The target was the epsilon chain of bacterial ATP synthase, a small subunit of the enzyme's rotor.

Target sequence: MVTQFNFELVSPEEKLISESAFQVTIPGQEGDVGVRAGHMSLVISMRPGVVTIQREENSVAEKIFIAGGFADIGQDHVTVLAEEAIPVANLSREKLEAELRDLEDDIKMADNDADIARIQNKKALVGVMLLSLAA

The site lay mostly on strands. Target residues V10, P12, V43, F70, L81 and A82 formed a nonpolar surface, bordered by the acidic E8, E13, D72 and E83.

Starting binder: SPEELKREFLRQLIEIAPGVPDRRLVLEALRRQAARLFSAPEVDAVFAGVDPDSAEDAARVRRLLRELLRR

Folding the sequences together gives this model.
Amino acid sequence: MVTQFNFELVSPEEKLISESAFQVTIPGQEGDVGVRAGHMSLVISMRPGVVTIQREENSVAEKIFIAGGFADIGQDHVTVLAEEAIPVANLSREKLEAELRDLEDDIKMADNDADIARIQNKKALVGVMLLSLAA
Amino acid sequence: SPEELKREFLRQLIEIAPGVPDRRLVLEALRRQAARLFSAPEVDAVFAGVDPDSAEDAARVRRLLRELLRR
């Protein structure tokens, strides 16, 4: 019985993971998708959220925050193309809270709607990162 | 190299793009990734007049990006 599949998680800046996995959970736009070996072929868009990777049946899941991207899912392979990715273990609540305060100051100084929208989008991403630390 | 990683990411995105249900979303992603590698005029030329609801336009974008990647 095949229980492992090849898993890759990459961004434009680095290849974060390239190893076998027992199960991954991917934050799809239409809901979380859990993947084990033998999953039907599927390509999905991802929302900002956490990819979880369980390397062995009884191992602790590794968590990677992603800002969005796409996943190519097959019977023996999953590739996550993340536009931005950082291991949750590398996140700092203190630094994220400081960044959120800086973004709130930046909004006060913004003088057009496009800059405000960009700053609000970044605030939303920082918020999702902070939530990933609480979970 | 940093540039080669960005090129490989774009290649992989091009390969999976036809399977993405939301074509507008993947075209926007393709444009963002191309902008990391190529000049604004080159990127604008690839995406000029693209109808996001047209599979033919999406296929043309992918062909043009592959051509840029060969240079």

The binder presented F9, L13 and I16 from its first helix, and L25, V26, R32 and R36 from its second. All structures and outcomes described here were computed, and none was observed experimentally. Each mutant was compared with the working design, the highest ranked up to that point.

## Mutant 1: positions 9 and 16

Substituting F to I at position 9 and I to V at position 16 gave a mutant that ranked far worse. Binder F9 had spanned target V10, S11, P12, L81 and A82, but isoleucine reached only the first three. Valine likewise lost target F70 and L81. The smaller side chains probably left the nonpolar surface underfilled.

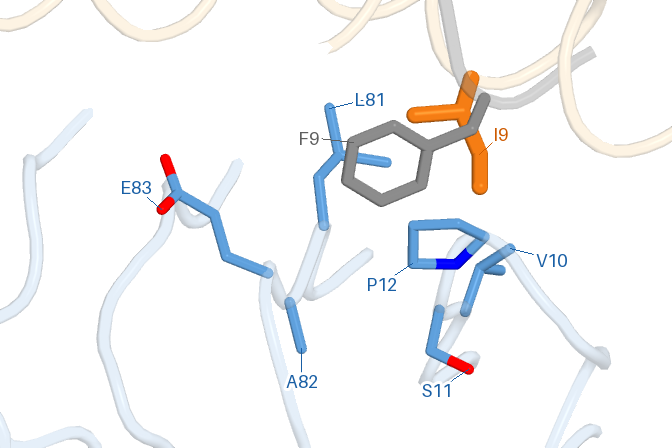
F to I at binder position 9 near target V10, P12 and L81, with the old side chain gray, the new one orange and target residues blue. Each close-up shows one of several predicted models, with close polar atoms joined by dashes; some don't hold up in repeat predictions, and the text doesn't count them.

## Mutant 2: positions 13 and 16

With L to R at position 13 and I to Q at position 16, the design ranked far lower. Both original residues had rested against target F70 and L81, and the mutant could not be reliably placed. Polar groups there would plausibly shed water without finding partners.

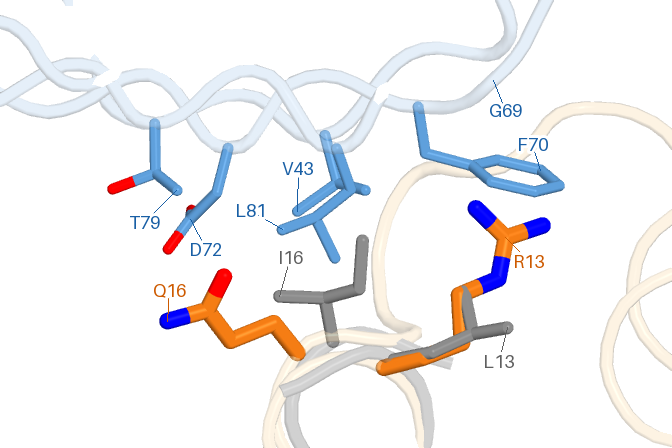
L to R at position 13 and I to Q at position 16, overlaid on the earlier pose, near target V43, F70 and L81.

## Mutant 3: position 32

A single substitution, R to F at position 32, ranked better and was carried forward. The arginine's salt bridge with target E83 disappeared, and phenylalanine found no stable partner. The contacts did not explain the gain, but the bridge was evidently dispensable.

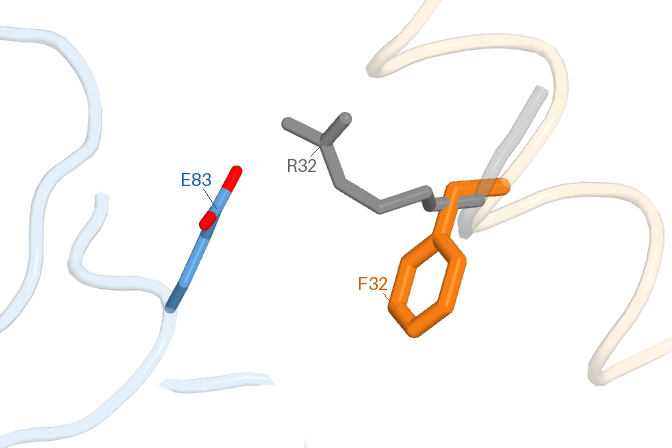
R to F at position 32 beside target E83.

## Mutant 4: positions 13 and 33

The pairing of L to K at position 13 with Q to F at position 33 ranked far worse. No dependable arrangement of the complex emerged. Binder Q33 had only grazed target P12, so the likelier cause was a charge replacing the leucine against target F70 and L81.

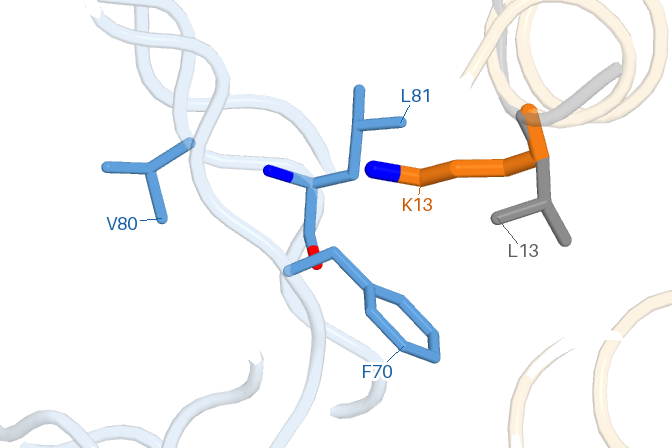
L to K at position 13, overlaid on the earlier pose, near target F70 and L81.

## Mutant 5: positions 25 and 26

Together, L to E at position 25 and V to I at position 26 ranked higher, and both entered the working design. Both positions stayed against target F70, while the glutamate added a hydrogen bond to target S45. Its methylene groups could plausibly cover the ring while its carboxylate reached the hydroxyl. Binder Q33 and R36 also gained polar contacts with target E83. Neither substitution was tested alone.

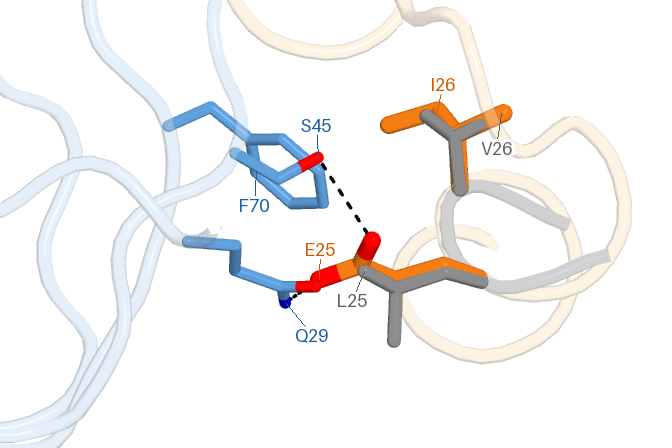
L to E at position 25 and V to I at position 26, near target Q29, S45 and F70.

## Mutant 6: positions 13 and 36

Combining L to K at position 13 with R to Q at position 36 ranked far lower. The binder's placement again became uncertain. Lysine replaced a nonpolar contact with target F70 and L81, and glutamine lacked the charge that had paired with target E83; either could have contributed.

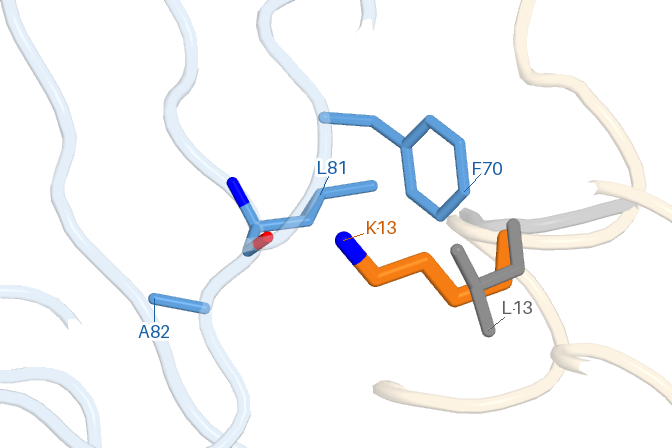
L to K at position 13, superimposed on the earlier pose, near target F70, L81 and A82.

## Mutant 7: positions 9, 13 and 33

A mutant carrying F to Y at position 9, L to A at position 13 and Q to V at position 33 ranked worse. Tyrosine kept the ring's contacts and added a hydrogen bond to the backbone of target A82. However, alanine lost target F70 and scarcely reached L81, while binder positions 33 and 36 lost their bonds to target E83. These losses apparently outweighed the new bond.

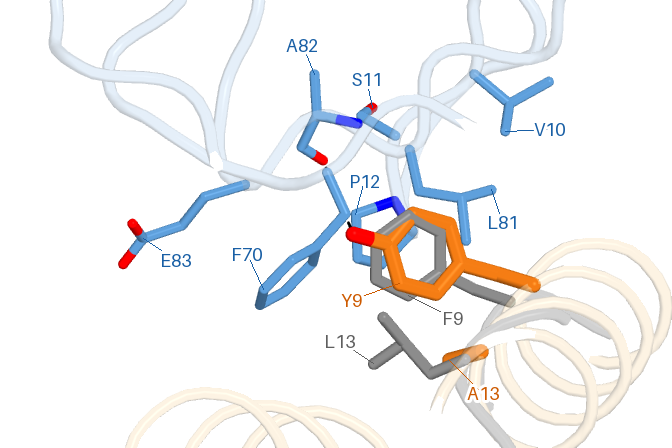
F to Y at position 9 and L to A at position 13, near target P12, F70, L81 and A82.

## Mutant 8: positions 6 and 13

The design ranked far worse with K to S at position 6 and L to K at position 13. Serine removed the charge that had paired with target E13, and the complex could not be modelled with confidence. Every mutant with a positive charge at binder position 13 had failed this way, whatever accompanied it, which implicated that charge.

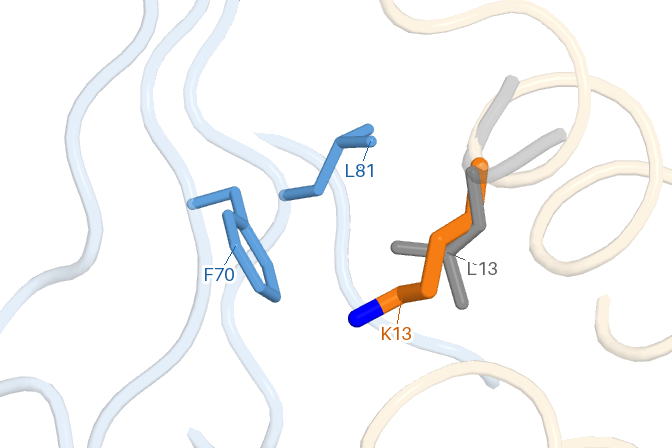
L to K at position 13 beside target F70 and L81.

## Mutant 9: positions 9 and 12

Introducing F to H at position 9 and Q to R at position 12 left the ranking about level, and neither was kept. Histidine preserved the phenylalanine's contacts except target A82, suggesting that a smaller flat ring could serve. Arginine gained a salt bridge with target E8, while binder R36 lost its bridge to target E83.

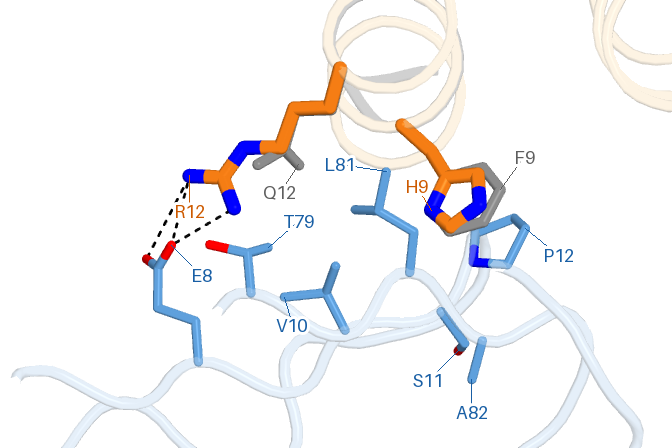
F to H at position 9 and Q to R at position 12, near target E8, P12 and L81.

## Mutant 10: positions 5, 19 and 20

Three substitutions, L to W at position 5, G to L at position 19 and V to I at position 20, ranked far lower. Tryptophan turned a marginal contact into a broad one along target V10 to K15, including backbone hydrogen bonds, and both other residues met target V43. Yet binder Q33 and R36 lost their bonds to target E83. The added bulk may have shifted the binder, or replacing glycine may have strained the end of the helix.

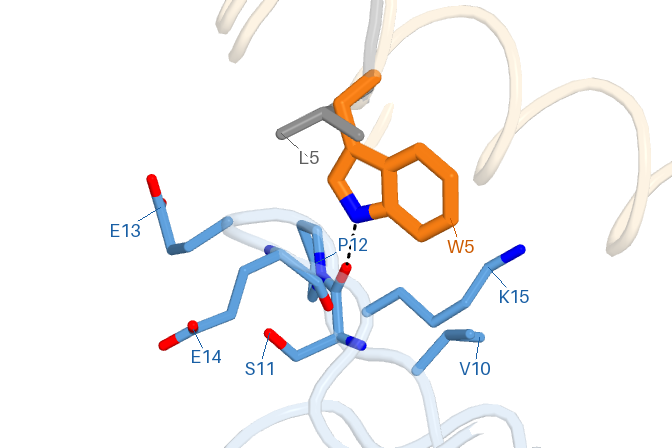
L to W at position 5 near target V10, P12, E13 and E14.

## Mutant 11: positions 9 and 32

With F to R at position 9 and F to Y at position 32, the mutant ranked far worse. Arginine hydrogen-bonded to the backbone of target L81 and A82 but gave up V10 and S11, and binder K6 and Q33 lost their partners. Tyrosine made no lasting contact. Hydrogen bonds seemed a poor substitute for the ring's coverage.

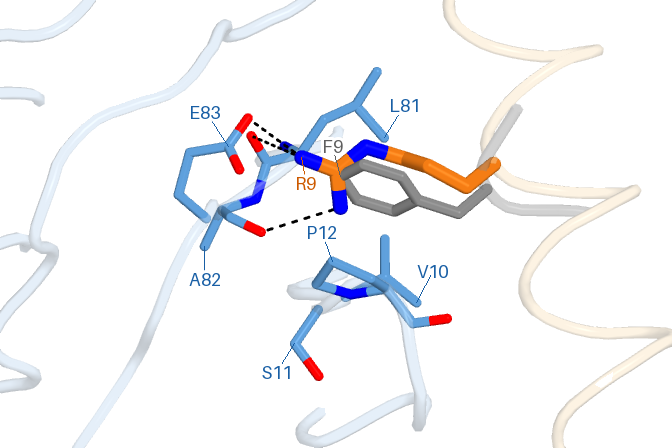
F to R at position 9 near target V10, P12, L81 and A82.

## Mutant 12: positions 5, 21 and 32

The combination of L to F at position 5, P to I at position 21 and F to M at position 32 ranked far lower. Phenylalanine lay against target E13 and E14, while the other two positions lost what slight contact they had. Binder K6 and R36 each lost a salt bridge, perhaps because the new ring disturbed this acidic edge.

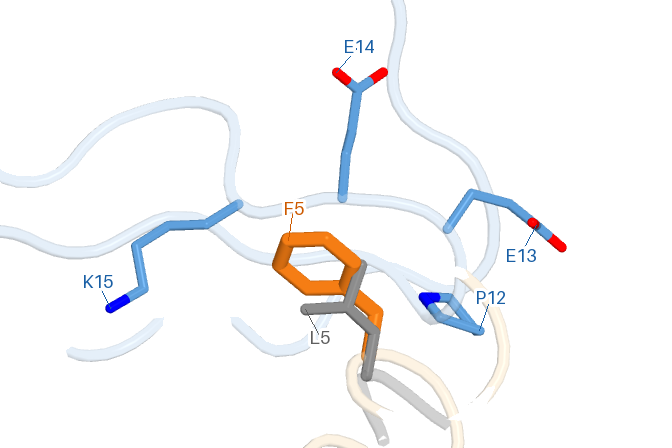
L to F at position 5 near target P12, E13 and E14.

## Mutant 13: position 12

On its own, Q to R at position 12 ranked about the same and was not retained. Arginine kept contact with target L81 and added a salt bridge to E8 and a hydrogen bond to T79. Competition with water may have cancelled their benefit.

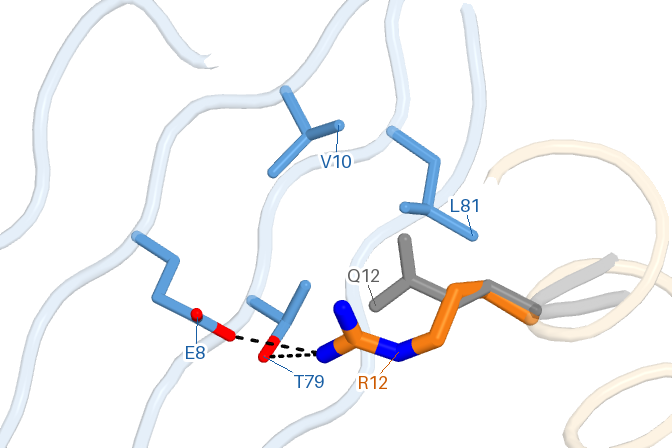
Q to R at position 12 near target E8, T79 and L81.

## Mutant 14: positions 9, 21 and 32

A mutant with F to Y at position 9, P to A at position 21 and F to R at position 32 ranked better and became the working design. Tyrosine retained the ring's full coverage and hydrogen-bonded to the backbone of target L81 and A82. Binder R32 took over the salt bridge to target E83 from R36, and alanine made no persistent contact. The credit could not be divided, although tyrosine now had the L13 and Q33 it lacked in mutant 7.

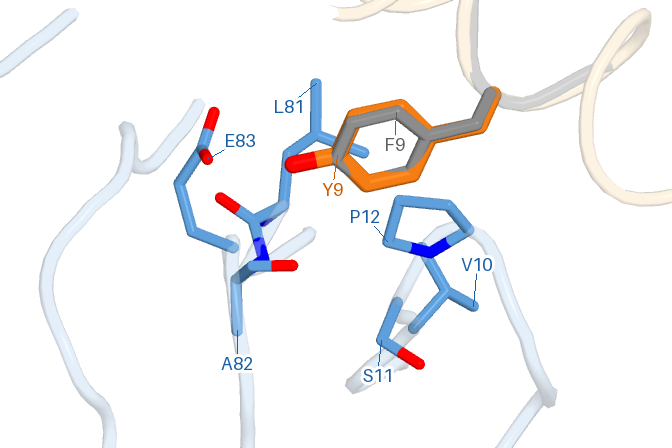
F to Y at position 9 near target V10, P12, L81 and A82.

## Mutant 15: positions 9 and 20

Substituting Y to V at position 9 and V to T at position 20 ranked far worse. Valine reached only target P12 and lost both backbone hydrogen bonds, whereas threonine still touched target F70. As in mutant 1, a small branched side chain appeared unable to replace the ring.

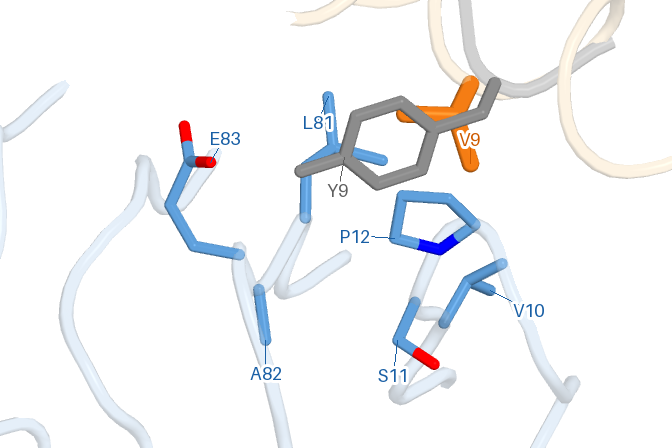
Y to V at position 9 near target V10, P12, L81 and A82.

## Mutant 16: positions 12, 20 and 33

The design ranked lower with Q to R at position 12, V to F at position 20 and Q to R at position 33. R12 again engaged target E8 and T79, and F20 extended from target F70 to V43, I44 and S45. However, R33 traded the hydrogen bond to target E83 for contact with P12, and binder K6 lost its salt bridge. Since R12 alone had been neutral, the other two substitutions were the likelier causes.

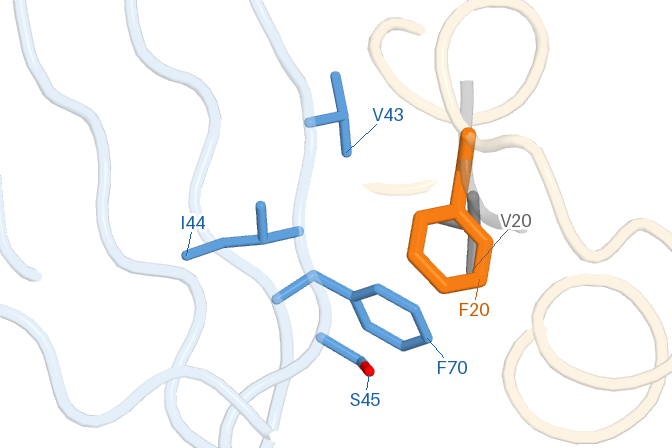
V to F at position 20 near target V43, I44, S45 and F70.

## The final design

Mutant 14 was the best overall and ranked far higher than the start, with a confidently predicted interface. It differed from the starting binder at Y9, A21, E25 and I26.

Final binder: SPEELKREYLRQLIEIAPGVADRREILEALRRQAARLFSAPEVDAVFAGVDPDSAEDAARVRRLLRELLRR

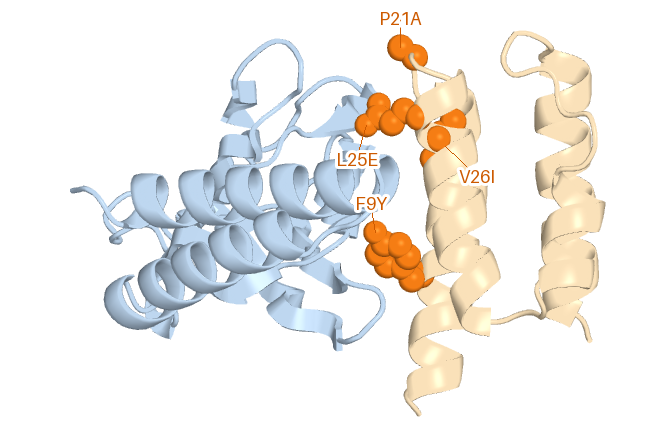
The final complex, with the target pale blue, the binder pale orange and side chains that differ from the start as orange spheres.

The predictions favored a flat ring at binder position 9, spanning target V10, P12 and L81, with tyrosine also reaching the backbone. They favored leucine at 13 and isoleucine at 16, joined around target F70 by V20, I26 and A29. Polar residues suited the rim: binder E25 near target S45, K6 and R36 near E13, and R32 and Q33 near E83, although the R32 bridge was not essential.

They disfavored a positive charge or a much smaller residue at position 13, and branched aliphatic residues or arginine at 9. Mutants with added bulk at 5, 19 or 20 also ranked lower despite gaining contacts. These lessons came largely from combined substitutions, but they suggested keeping the nonpolar center filled before adding contacts at its edges.